# Tuning a nanobody against yeast STH1/NPS1

Target, from the Saccharomyces cerevisiae nuclear protein STH1/NPS1: GPHMGIFPTVEKLVEEMREQLDEVDSHPRTSIFEKLPSKRDYPDYFKVIEKPMAIDIILKNCKNGTYKTLEEVRQALQTMFENARFYNEEGSWVYVDADKLNEFTDEWFKEHSS

Starting nanobody (VHH): QVQLQESGGGLVQPGGSLRLSCAASGDVSSIVELGWYRQSPGKQRELVATIVNDISRPHVYSVKGRFTISRENAKNAWYLQMNSLKPEDTGVYYCHARLWFSGESWGQGTQVTVSS

The site includes a polar stretch of the target around D25, H27 and S31, a hydrophobic patch around I32, P37, Y42, Y45 and Y87, a rim at N88 to V94, and a charged flank at R18 and E34. Numbering runs sequentially along each chain, without an antibody scheme.

All structures and outcomes here are computed predictions, not measurements. Each candidate edits the incumbent, meaning the best binder so far, and is compared with it.

## The CDR3 base and the neighboring loops

L99Y changes a CDR3 leucine that only grazes target I32 and W93. Checked in silico, it looks like a major downgrade, so it is dropped. Tyrosine makes the same faint contacts, while binder S102 loses its hydrogen bonds to target N88 and S92. The larger ring may disturb the loop's shape.

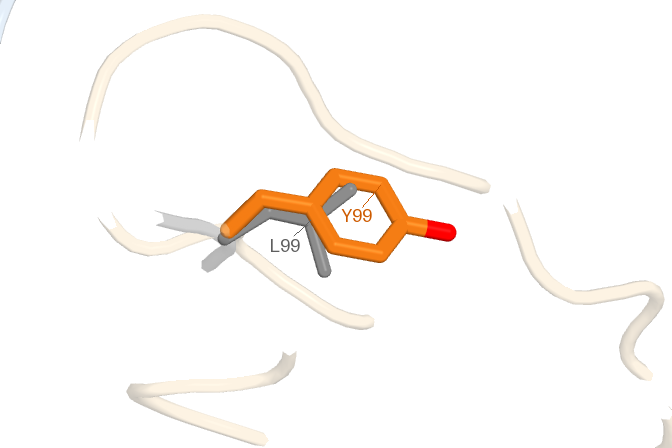
L99Y, with no target residue near enough to draw; in close-ups, old side chains are gray, new ones orange and target residues blue. These views use one predicted model apiece and draw its polar contacts as dashes; only those that persist from model to model count as bonds in the text.

R98G removes a CDR3 arginine that forms a salt bridge with target D25, hydrogen-bonds to H27 and lies against H27 and W93. When you put it into the binder, predicted affinity falls sharply, and R98 stays. No reliable binding pose emerges. Glycine offers neither charge nor packing surface, and may also loosen the loop.

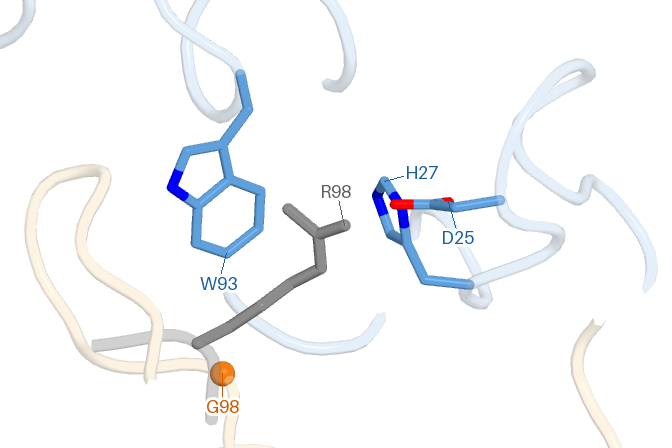
R98G beside target D25, H27 and W93.

R57W replaces a CDR2 arginine that pairs with target E34 but sits near the like-charged R18. The computed binding call is no change, so the incumbent stands. Tryptophan rests against target R18 and P28. New packing and relief from repulsion plausibly offset the lost salt bridge.

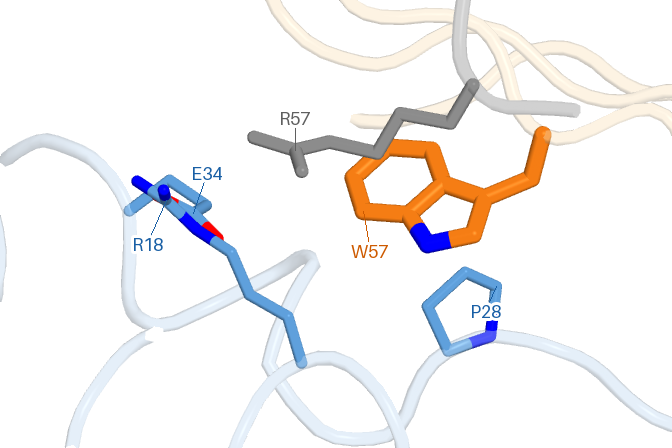
R57W with target R18, P28 and E34.

S30N/N53G edits a CDR1 serine that brushes target Y42 and a CDR2 asparagine that leans on target K35. My read of the prediction is a large loss in affinity, and neither edit is kept. N30 gains packing on target D41 and Y42 and a hydrogen bond to Y42, but G53 has no stable contact, and binder G103 loses its backbone bond to target W93. Either edit could be responsible.

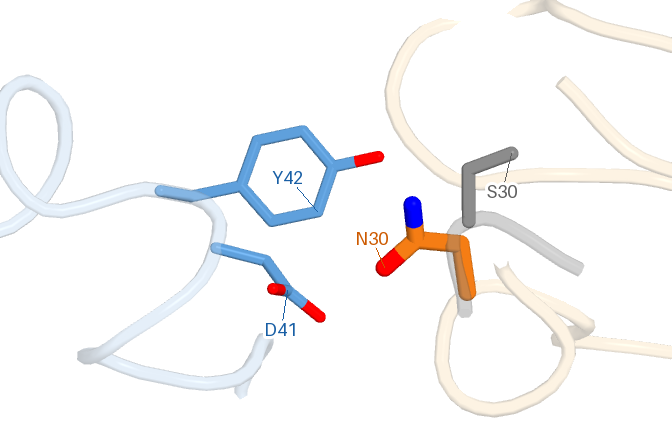
S30N next to target D41 and Y42.

P58I replaces a CDR2 proline with no persistent target contact. If it goes ahead, the incumbent is predicted to be outperformed, so P58I carries forward. Isoleucine makes no lasting contact either. Elsewhere, binder D27 and N53 gain hydrogen bonds to target Y42 and K35, and binder I55 settles against R18, although some CDR1 and CDR3 contacts go. Removing proline's backbone constraint may let CDR2 seat differently.

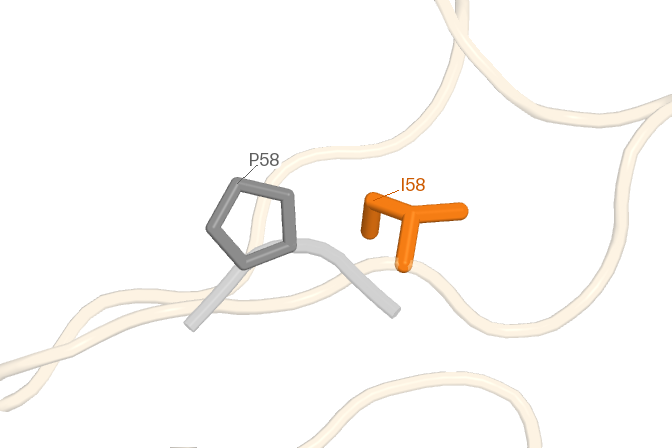
P58I, with no target residue close enough to be drawn.

## The polar stretch and the hydrophobic patch

R98V puts a short, branched side chain in place of the arginine that engages target D25, H27 and W93. What it does, basically, is slash predicted binding, so it is discarded. As with glycine, the model finds no dependable pose. A little hydrophobic bulk apparently cannot replace arginine's reach and positive charge.

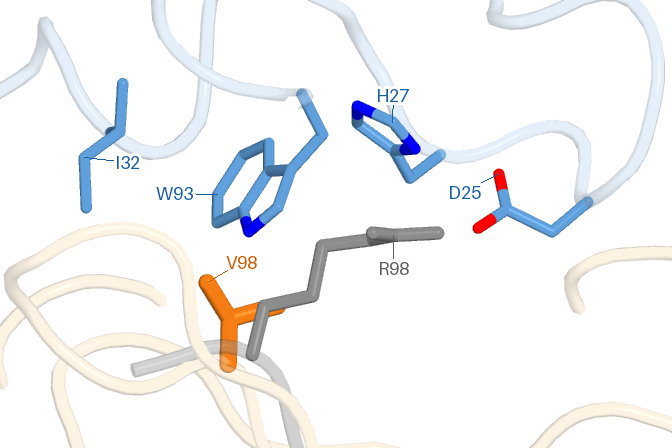
R98V with target D25, H27, I32 and W93.

E33M/W100M changes a CDR1 glutamate hydrogen-bonded to target S31 and a CDR3 tryptophan spread across target I32, K35, L36, P37 and Y42. Checked in silico, the pair looks like a severe downgrade and is set aside. The binder's placement becomes uncertain. A polar partner and a broad aromatic face vanish together, so this candidate cannot separate their costs.

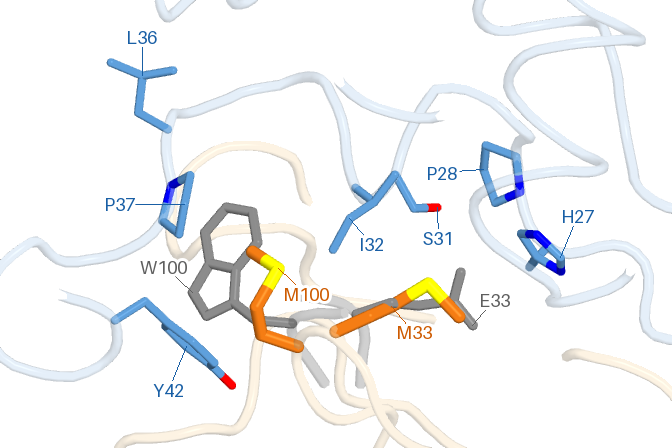
W100M and E33M among target H27, P28, S31, I32, L36, P37 and Y42.

F101Y adds a hydroxyl to the CDR3 ring nestled among target P37, Y42, Y45 and Y87. With it in the binder, modelled affinity falls steeply, and F101 stays. Tyrosine keeps the aromatic neighbors but trades target P37 for N88, and several CDR2 polar contacts disappear. The pocket may not accommodate the hydroxyl without shifting the whole binder.

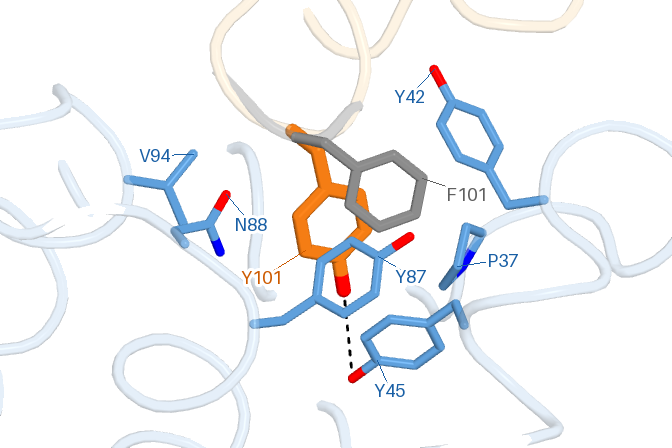
F101Y amid target P37, Y42, Y45, Y87, N88 and V94.

## CDR2 and the charged flank

I55R replaces the CDR2 isoleucine now resting on target R18. The predicted binding call is a gain, and I55R joins P58I in the incumbent. Arginine keeps the R18 packing and adds a salt bridge to target E34, while binder G103 regains its backbone bond to W93. A long side chain that can both pack and reach an acid seems to outweigh the repulsion from R18.

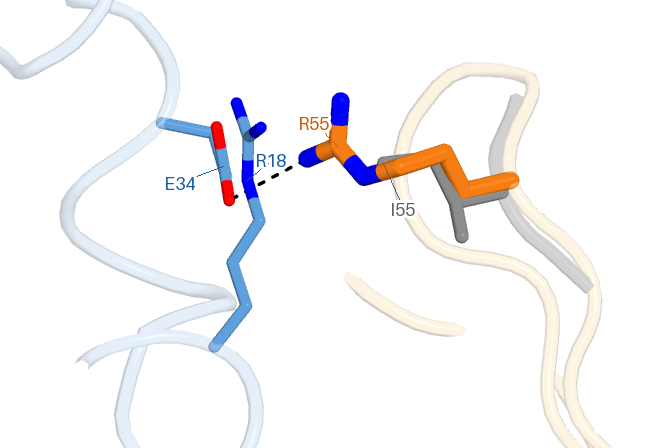
I55R with target R18 and E34.

R57L/W100F edits two binder residues. R57 by now bonds to the backbone of target R18 and pairs with E19, while W100 covers target I32, K35, L36, P37 and Y42. My read of the model is a probable gain in affinity, and both edits carry forward. L57 just skims target L21, F100 keeps I32, L36 and P37, and binder H59 gains a bond to the target's S26 backbone. The smaller ring may fit better, or removing a positive charge near target R18 may help; neither edit is tested alone.

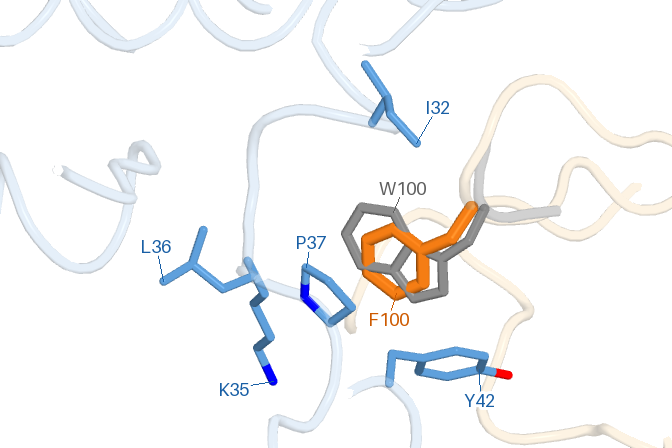
W100F against target I32, K35, L36, P37 and Y42.

## The CDR1 edge and the CDR3 tip

S29G removes a CDR1 serine's hydrogen bond to target D41. If it goes ahead, the incumbent is expected to be matched, so the edit is not adopted. Glycine makes no regular contact, and binder R55 loses its bridge to target E34. Neither interaction looks essential, perhaps because water readily replaces polar partners at an edge.

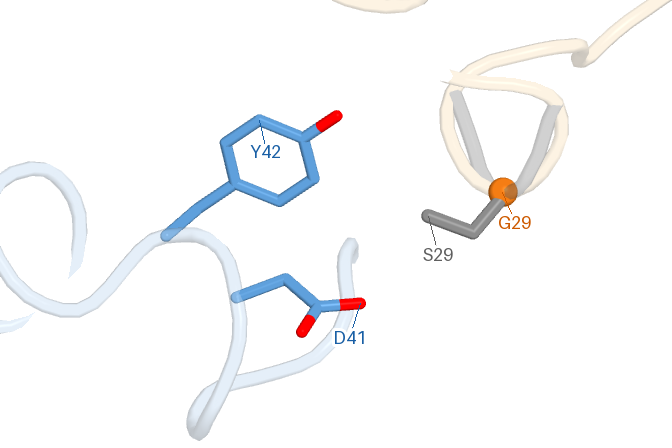
S29G near target D41 and Y42.

F101P takes away the ring that sits among target P37, Y42, Y45 and Y87. What it does, basically, is reduce predicted binding, so phenylalanine remains. Proline touches only Y87, and binder S102 loses its bonds to target N88 and S92. Binder F100 picks up target Y42 and Y45, which may partly compensate. Together with F101Y, this suggests the pocket prefers a plain aromatic ring.

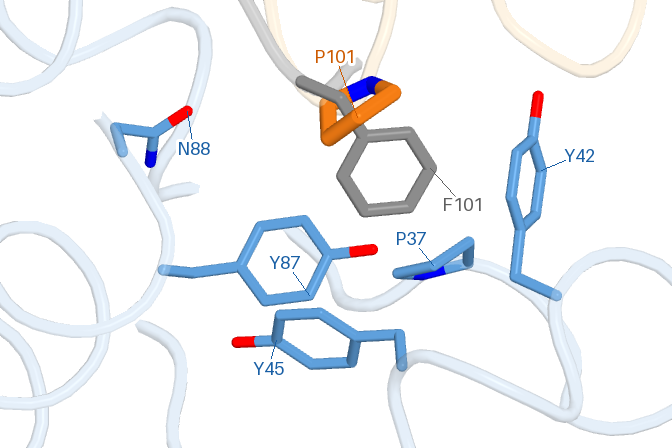
F101P with target P37, Y42, Y45, Y87 and N88.

S102D puts a charge on the binder serine that hydrogen-bonds to target N88 and S92 and, through its backbone, to W93. Checked in silico, it looks like a downgrade and is not kept. Aspartate touches S92 and bonds to W93 but loses the N88 and S92 bonds. A carboxylate cannot donate a hydrogen bond as serine can, and may be costly to bury here.

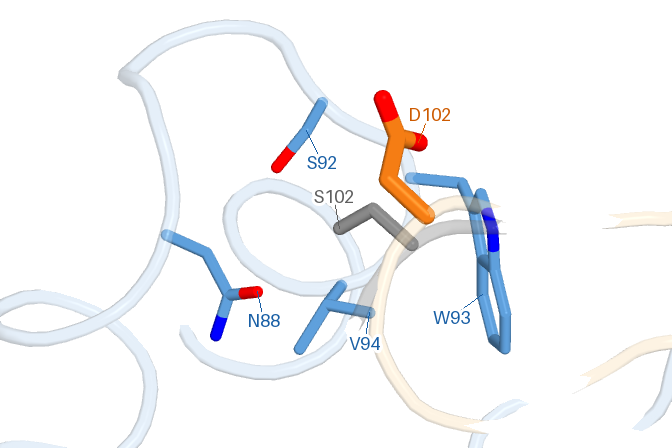
S102D beside target N88, S92, W93 and V94.

G103R adds a long side chain where the binder's backbone bonds to target W93. When you put it in, predicted affinity holds, and the incumbent is unchanged. Arginine only brushes target Y42 and W93, the backbone bond goes, and binder R55 switches from target E34 to E15. This position seems to have room for bulk without rewarding it.

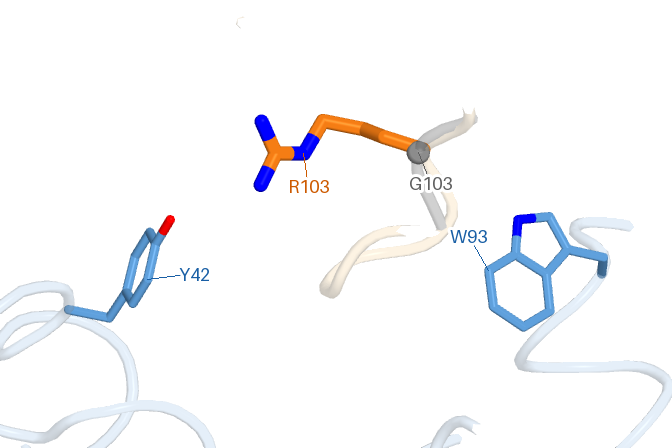
G103R near target Y42 and W93.

## Around target R18, S31 and W93

R55T shortens the binder arginine that lies along target R18 and pairs with E34. The computed call is a heavy loss, so R55 stays. Threonine touches E34 but forms no salt bridge and leaves R18, while binder H59 loses its bond to target S26. Both isoleucine and arginine pack on R18, and the E34 bridge can go at little cost, so the lost packing may matter most.

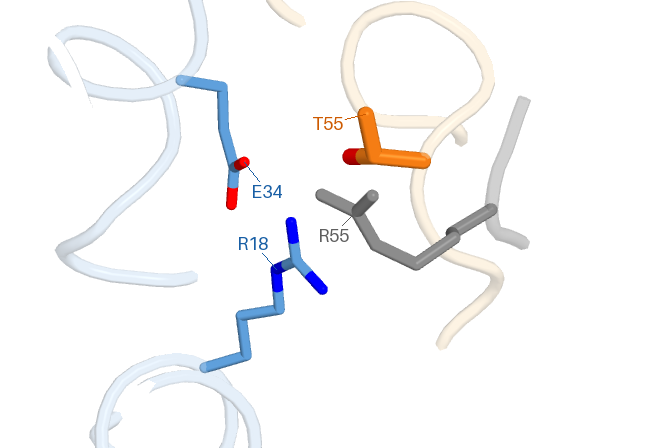
R55T with target R18 and E34.

E33M, this time alone, replaces the binder glutamate that touches and hydrogen-bonds to target S31. My read of the prediction is a big drop in affinity, and E33 is retained. Methionine packs against target H27, P28 and S31 without that bond, and binder V32, L47 and H59 each lose packing. Extra nonpolar contact seems a poor substitute for a hydrogen-bond acceptor. This edit could also account for much of the E33M/W100M result.

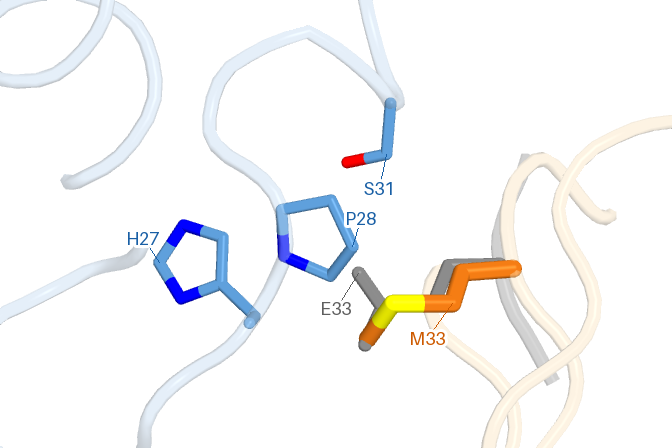
E33M against target H27, P28 and S31.

R55K/R98Y changes the binder arginine at target R18 and E34 along with the one at D25, H27 and W93. If the pair goes ahead, the incumbent is predicted to be by far the better binder, so both arginines stay. No trustworthy pose is found. The glycine and valine results make position 98 the likelier cause, since tyrosine also lacks the charge, but lysine's effect is unresolved.

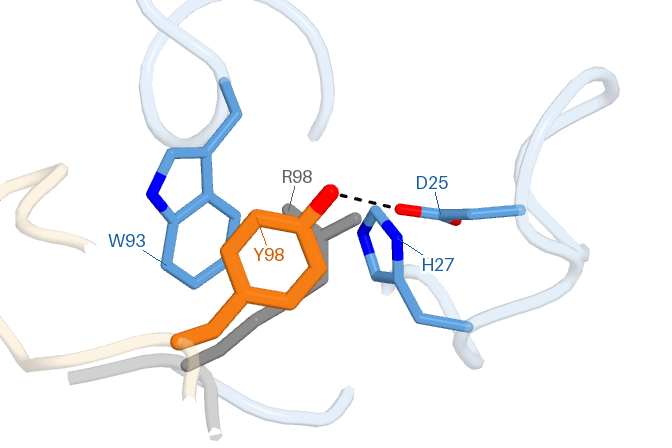
R98Y with target D25, H27 and W93.

L57T/S102N edits the binder leucine that skims target L21 and the serine bonded to target N88, S92 and W93. What the pair does, basically, is lower predicted binding, and it is dropped. T57 has no steady partner, while N102 keeps serine's bonds and adds backbone bonds and packing at target W93 and V94. The contacts don't explain the loss, and neither edit can be singled out.

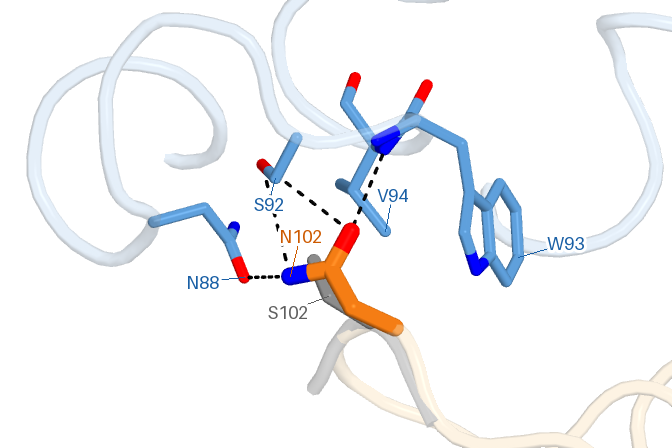
S102N with target N88, S92, W93 and V94.

## What this target wants

The best design carries I55R/R57L/P58I/W100F. It has a confidently modelled interface and is predicted to bind far better than the start.

Final sequence: QVQLQESGGGLVQPGGSLRLSCAASGDVSSIVELGWYRQSPGKQRELVATIVNDRSLIHVYSVKGRFTISRENAKNAWYLQMNSLKPEDTGVYYCHARLFFSGESWGQGTQVTVSS

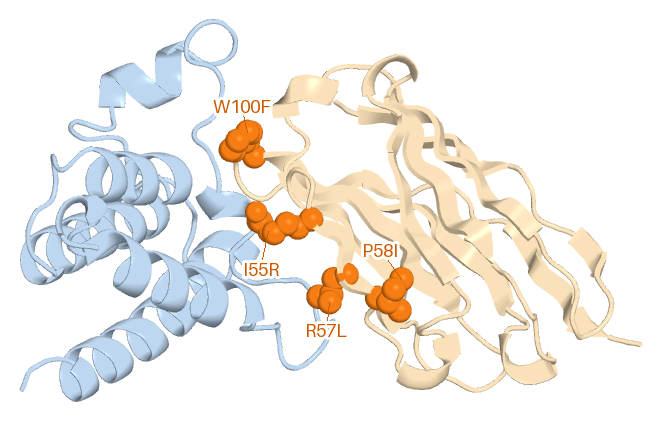
The final complex, with the target pale blue, the binder pale orange and side chains that differ from the start as orange spheres.

The predictions favor a binder anchored by R98, whose long, positive side chain meets target D25, H27 and W93, and by an acceptor at E33 for target S31. The hydrophobic patch suits aromatic rings at binder 100 and 101, with unsubstituted phenylalanine preferred at 101. Small, neutral S102 suits the rim at target N88 and S92.

In CDR2, they favor arginine at 55, long enough to lie along target R18 and reach an acid, and isoleucine over proline at 58. Binder 57 can do without its charge, and positions 29 and 103 tolerate the edits tried.

They argue against replacing R98 or E33, enlarging L99 to tyrosine, shortening R55 to threonine, placing tyrosine or proline at 101, or putting an acid at 102. Added contacts alone are a poor guide, since several candidates gain them and are still predicted to bind worse.